Mutating a minibinder against bacterial ATPase P

The starting design is a 94-residue minibinder that lays two helices across a patch of helix, strand and loop on bacterial ATPase P. All structures and binding effects here are computed predictions, not measurements.

Target sequence: MIRIDIPGYRTLNLQHLVLDYNGTLACDGQLISELIPPLRQLADNLTLHVITADTHGSAAQQLAAVSARLEVLEPNNQDVGKQRFIHQLGHDNCAAIGNGYNDHLMLRDAALGLAVIGPEAAATIALNAADTVCLSCYEALELLLRPTRLIATLRR

Starting binder: GDDDDDDDDDEELDEFIRIMRRVYRRARRRYERILKENPTEENRRYYQRQMKLAKEKFEKHANLYSRRKGKNGWLPVFYFDDDDNLMYRYVRVN

The two are predicted to dock like this:
Amino acid sequence: MIRIDIPGYRTLNLQHLVLDYNGTLACDGQLISELIPPLRQLADNLTLHVITADTHGSAAQQLAAVSARLEVLEPNNQDVGKQRFIHQLGHDNCAAIGNGYNDHLMLRDAALGLAVIGPEAAATIALNAADTVCLSCYEALELLLRPTRLIATLRR
Amino acid sequence: GDDDDDDDDDEELDEFIRIMRRVYRRARRRYERILKENPTEENRRYYQRQMKLAKEKFEKHANLYSRRKGKNGWLPVFYFDDDDNLMYRYVRVN
């Protein structure tokens, strides 16, 4: 669990980190390898969930060095599916990271929603739904590891 | 807002521009605030790198969107002016 007290905004009690795979953790289907060390560090205090459409196990193999749970969602209505998943986990204890159209509901509903303008760009609706926008997934993971930057971002 | 009263106007592009400008301003304020509240050399370098990256990424992202939304042979092309404002102009694409 990671506790972050953000004056004037809220106290975050994070137990889960939910990450979209394509466009967030991966570019062209390949995990961005520089994300592995911060992901491993976050896994010490958070349960990591990676949402993927990949049923062939490529994401699982590429994430073998990271203690993360893979969640495979049905291809239809993925925005609602991601939203439902975060609510089943307890959305008030979740941080979520995403970039795509199908991430906007989970980014809106998570206790901390981080949108990423990554190598596959970002959907406007996701950028609008998030609590803050990061220029890379690495930056988003660093905000969770270095809460003084997150506090400066969101405090009143 | 009363923008939803404009029946036949192309509201989608106008809304995109408003969102992109707002998101960029919030990102700029974030990086400025991080440096202002803790003005270390580390945070100064972070600010400089992130601001350069932000302009590059927001410009690239806005132009990817606009390639899908051009009308009547005209395409909005986005750029940053000297005052750090996200601007656009129409360019003919036929």
């Amino acid at each position: 669990m990671i506790r972050i007290d953000i004056p004037g905004y809220r106290t975050l009690n994070l137990q889960h980190l939910v990450l979209d795979y394509n466009g967030t953790l991966a570019c062209d289907g390949q995990l961005i390898s520089e994300l592995i060390p911060p992901l491993r560090q976050l896994a010490d205090n958070l349960t990591l969930h990676v949402i993927t459409a990949d049923t062939h196990g490529s994401a699982a193999q590429q994430l073998a060095a990271v203690s993360a749970r893979l969640e495979v969602l049905e291809p239809n209505n993925q925005d609602v599916g991601k939203q439902r998943f975060i609510h089943q986990l307890g959305h008030d204890n979740c941080a979520a990271i995403g970039n795509g159209y199908n991430d906007h509901l989970m980014l809106r509903d998570a206790a901390l929603g981080l949108a990423v303008i990554g190598p596959e760009a970002a959907a406007t609706i996701a950028l609008n739904a998030a609590d803050t926008v990061c220029l890379s997934c690495y930056e988003a993971l660093e905000l969770l590891l270095r809460p003084t930057r997150l506090i400066a971002t969101l405090r009143r | 807002g009363d923008d939803d009263d404009d029946d036949d106007d192309d509201e989608e592009l106008d809304e995109f521009i408003r969102i992109m400008r707002r998101v960029y301003r919030r990102a700029r304020r974030r990086y400025e605030r991080i440096l202002k509240e803790n003005p270390t050399e580390e945070n100064r370098r972070y600010y400089q790198r992130q601001m350069k990256l932000a302009k590059e990424k927001f410009e690239k992202h806005a132009n990817l969107y606009s390639r899908r939304k051009g009308k009547n042979g005209w395409l909005p092309v986005f750029y940053f002016d000297d005052d750090d404002n996200l601007m656009y102009r129409y360019v003919r694409v036929n």

Along binder helix 1, I19 and V23 rest on target T124 and V133, while R30 and E37 form salt bridges with target E139 and R155. Helix 2 gathers L53, A54, K57 and F58 around target L135. Throughout, mutations are in the binder, and residues numbered above 100 belong to the target. Each variant is made from, and compared with, the best design so far, the incumbent.

Variant 1. R26K replaces a helix 1 arginine that has no lasting contact with the target. The mutation is predicted to improve binding, and the variant becomes the incumbent. The lysine keeps the positive charge and finds no partner either, so the contacts do not explain the gain.

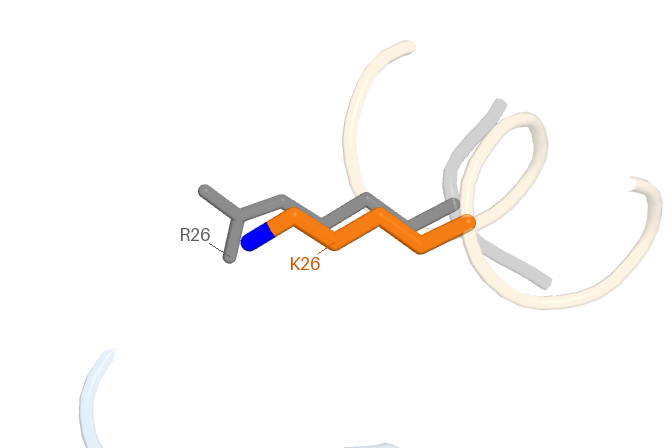
R26K, with the old side chain gray and the new one orange; target residues, blue in other close-ups, are too distant to be drawn. The close-ups each come from a single predicted structure, whose polar contacts are dashed; a bond that most other predictions lack is treated as absent in the text.

Variant 2. R22Y/V23I changes neighbours on helix 1: R22 hydrogen-bonds to target N128, and V23 lies against V133. Introduced into this binder, the pair is predicted to impair binding and is dropped. Y22 loses the hydrogen bond, and I23 meets L127 instead of V133. The larger side chains may fit less well, but their effects cannot be separated.

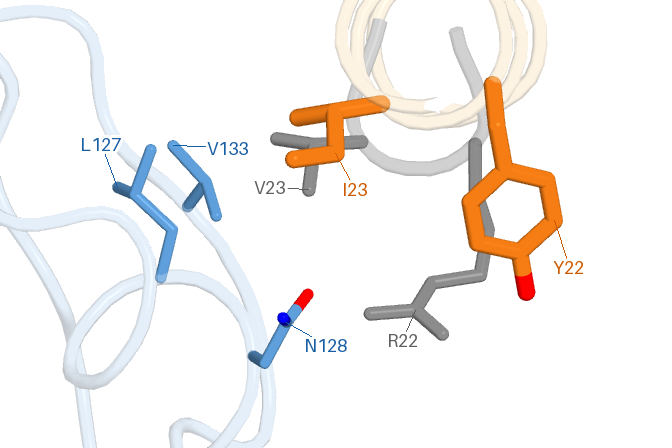
R22Y/V23I with target L127, N128 and V133.

Variant 3. R30H/I34E alters helix 1 further along. R30 pairs with target E139, hydrogen-bonds to T132 and the V133 backbone, and leans on T153; I34 rests against R149. In this variant, the modelled interaction is strongly disfavoured, and the incumbent stands. No reliable bound arrangement emerges. Histidine likely lacks the reach and charge for arginine's network, though the glutamate may also contribute.

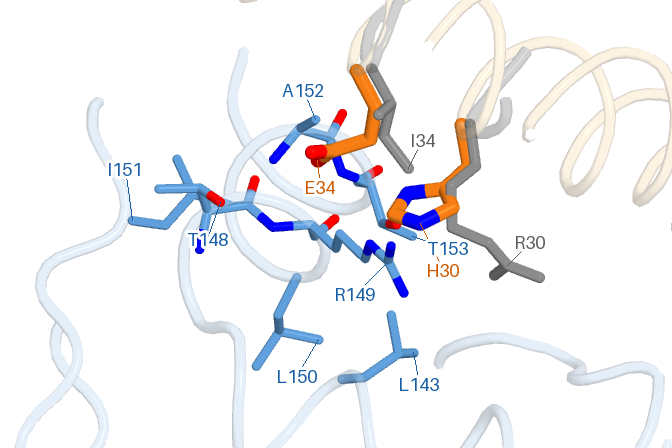
R30H/I34E laid onto the earlier design's pose, with target residues including L143, R149 and T153.

Variant 4. I19L/E37K changes two widely spaced helix 1 residues: I19 touches target T124, and E37 pairs with R155. Here predicted binding gets much worse, and the pair is discarded. The binder cannot be placed with confidence. A lysine facing R155 would plausibly turn attraction into repulsion, but the altered branching at position 19 could matter too.

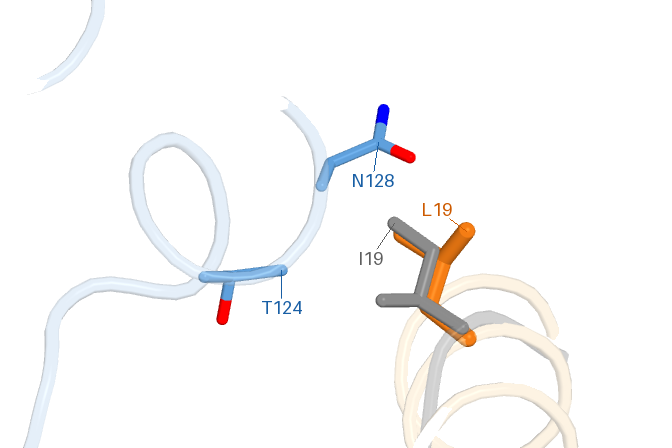
I19L laid onto the earlier design's pose, beside target T124 and N128.

Variant 5. I34A/L53E takes one residue from each helix: I34 contacts target R149, and L53 contacts L135. There is reason to expect far weaker binding, so neither mutation is kept. The complex has no dependable geometry. Alanine offers less packing surface, and glutamate puts a charge beside a leucine; either could be responsible.

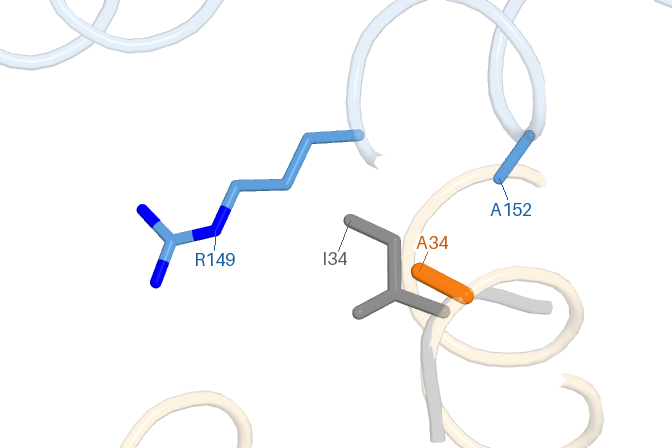
I34A laid onto the earlier design's pose, beside target R149 and A152.

Variant 6. F16L replaces a helix 1 ring that sits against target T124. It is expected to impair binding severely and is set aside. No convincing bound position is found. Leucine is still hydrophobic, so greasiness alone seems insufficient here; side-chain shape may matter, either against the target or within the binder.

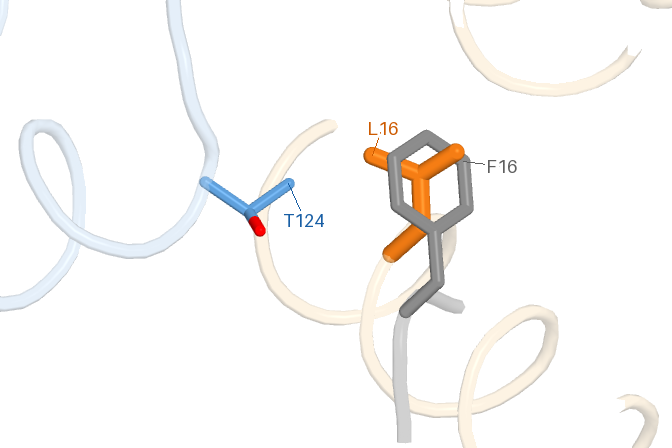
F16L beside target T124.

Variant 7. A27L/K60R changes one position in each helix, neither in steady contact with the target. Once introduced, the pair improves computed binding, and both mutations join R26K in the incumbent. L27 now reaches target L135, while R60 remains unengaged. Fuller hydrophobic cover of L135 is the likely reason, although neither mutation is tested alone.

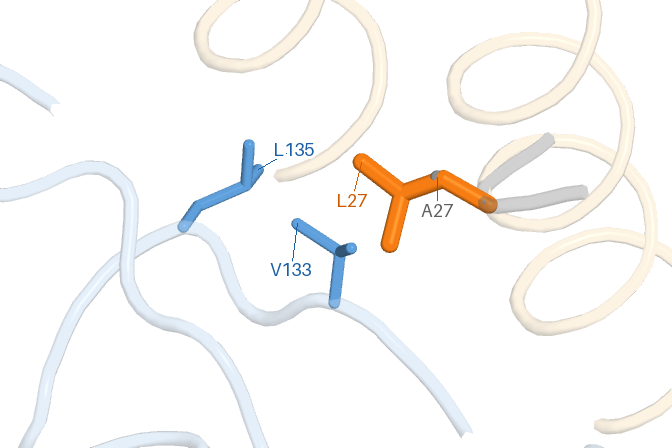
A27L with target V133 and L135.

Variant 8. E37A/Y46W replaces the helix 1 partner of target R155 and a helix 2 tyrosine lying against R149. With these mutations, the interaction is expected to be disfavoured, and the incumbent stays. W46 still meets R149, and V23 picks up L127, but the salt bridge to R155 disappears, along with R33's packing there and E42's bridge to R146. Poorer charge pairing around these target arginines may explain the decline.

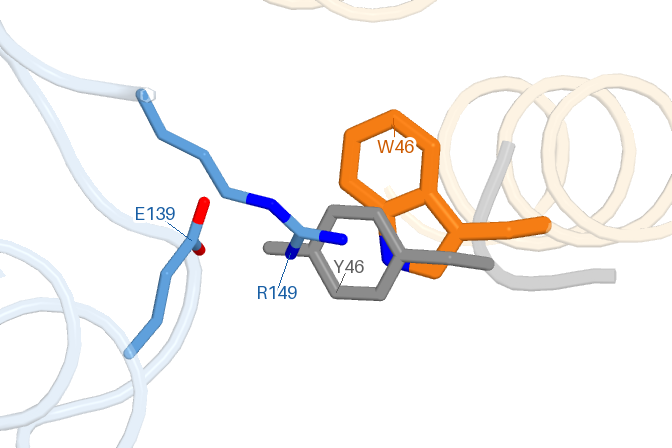
Y46W with target E139 and R149.

Variant 9. N43Q adds a methylene to a helix 2 residue that only grazes target R149. In this case modelled binding gets worse, and asparagine is retained. Q43 makes no persistent contact with the target. So faint a change in contacts does not readily explain the result.

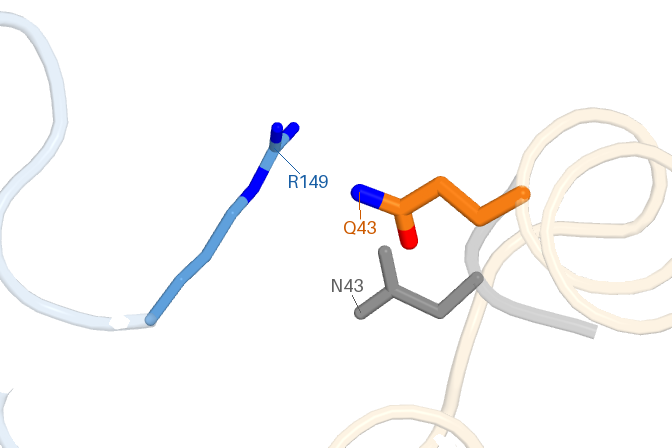
N43Q near target R149.

Variant 10. M20G replaces a helix 1 methionine that just brushes target L127. We can expect it to make binding much weaker, and it is not carried forward. The binder's placement becomes uncertain. Since the original contact is marginal, the likelier cause is internal: glycine favours helices poorly and removes any support methionine gives the fold.

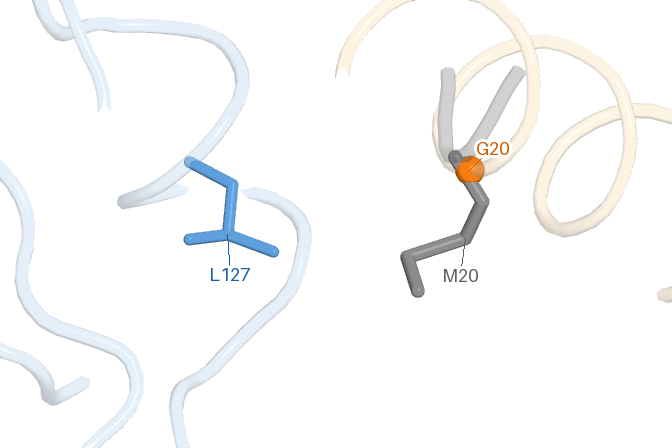
M20G near target L127.

Variant 11. E37I/E42K replaces the glutamates on helices 1 and 2 that pair with target R155 and R146, respectively. Together the mutations are predicted to impair binding, leaving the incumbent in place. I37 only skims T148 and A152, and K42 has no stable partner. R30 gains packing against L143 but loses its bond to T132, and Y46 leaves R149. Losing both salt bridges is a plausible cause.

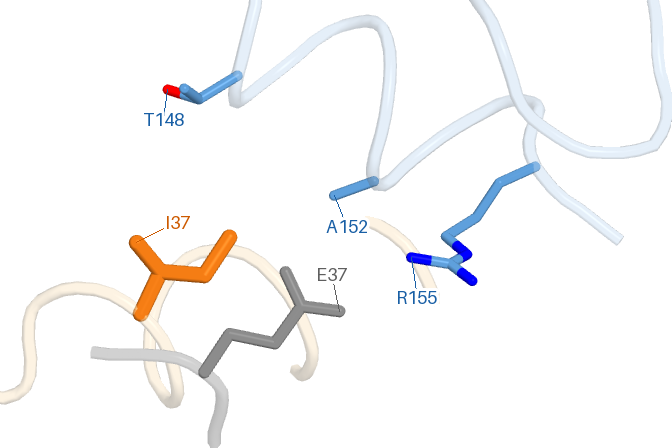
E37I with target T148, A152 and R155.

Variant 12. Y31P replaces a helix 1 tyrosine that lies against target L135 and E139 and hydrogen-bonds to the latter. In this binder, the mutation is predicted to impair binding and is dropped. Proline keeps none of those contacts. R29 and R30 gain others, but on helix 2, E42, A54 and F58 lose R146, L135 and I117, respectively. That spread suggests proline distorts its helix and shifts how the binder sits.

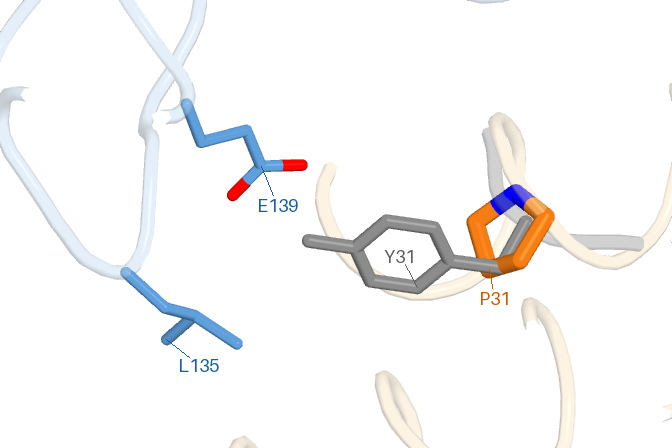
Y31P with target L135 and E139.

Variant 13. F16N/E37Q puts amides in place of the helix 1 ring against target T124 and the glutamate paired with R155. Under this variant, the computed interaction is disfavoured, and the incumbent remains. N16 still touches T124, and V23 gains L127. Q37 merely grazes A152, and R33 lets go of R155, so losses around that arginine may contribute. The contacts do not explain why this pair costs less than F16L alone.

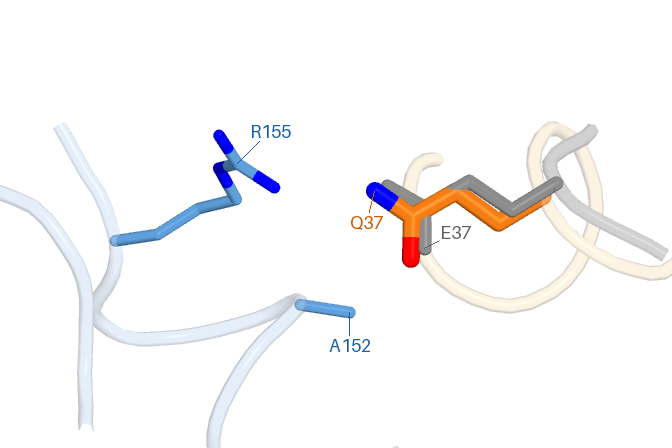
E37Q with target A152 and R155.

Variant 14. R22E reverses the charge of the helix 1 residue that hydrogen-bonds to target N128. As for predicted binding, it stays about where it was, and the incumbent keeps its arginine. E22 has no regular target contact, so the bond appears dispensable. Its loss alone therefore seems unlikely to explain R22Y/V23I.

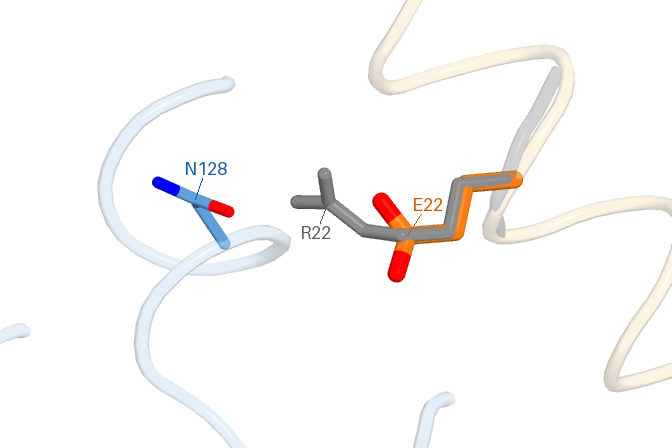
R22E near target N128.

Variant 15. L64S/Y65E changes adjacent helix 2 residues, neither consistently touching the target. There is reason to expect stronger binding, and both mutations enter the incumbent. E65 hydrogen-bonds to target T124, while S64 has no steady partner. R30 gains packing against L143, and H61 loses its bond to the A122 backbone. A carboxylate is a good acceptor for threonine and may drive the gain, but the credit belongs to the pair.

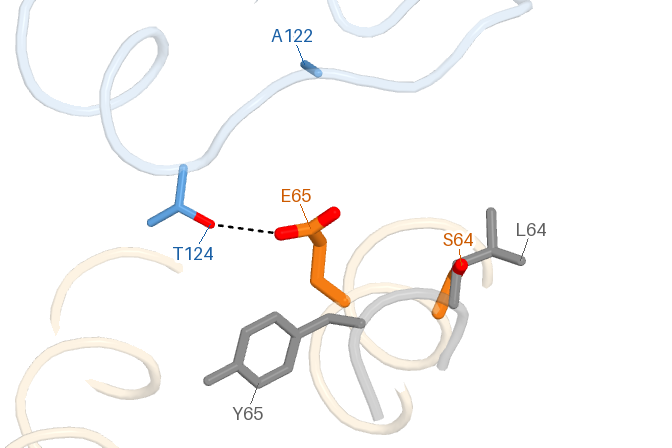
L64S/Y65E with target A122 and T124.

The best design carries R26K/A27L/K60R/L64S/Y65E. It is predicted to bind far better than the start, through a confidently modelled interface.

Final binder: GDDDDDDDDDEELDEFIRIMRRVYRKLRRRYERILKENPTEENRRYYQRQMKLAKEKFERHANSESRRKGKNGWLPVFYFDDDDNLMYRYVRVN

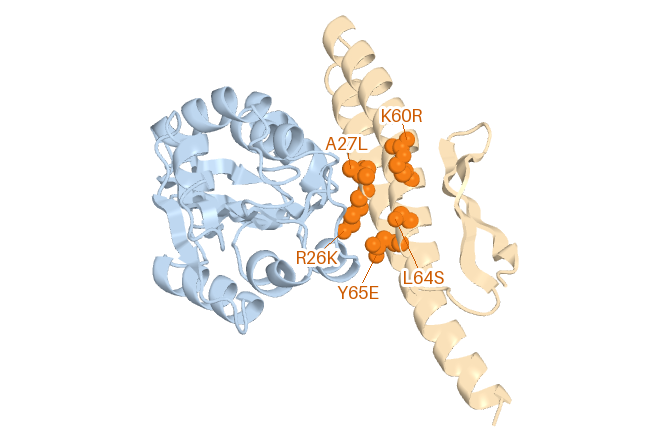
The final complex, with the target pale blue, the binder pale orange and side chains that differ from the start as orange spheres.

For this target, the predictions favour hydrophobic cover of L135, supplied by binder L27, Y31 and L53, with K57 bonding to the nearby backbone and F58 against I117. They favour a long, positive side chain at position 30, linking target E139 to the T132 and V133 strand, and acidic residues at 37 and 42, facing R155 and R146, though those preferences come from paired mutations. Around target T124, the preferred design packs F16 and I19 and adds a hydrogen-bond acceptor at 65.

Position 22 tolerates charge reversal. The predictions argue against glycine at 20, proline at 31 and removing the salt bridges, and they counsel caution even with conservative swaps such as F16L and N43Q.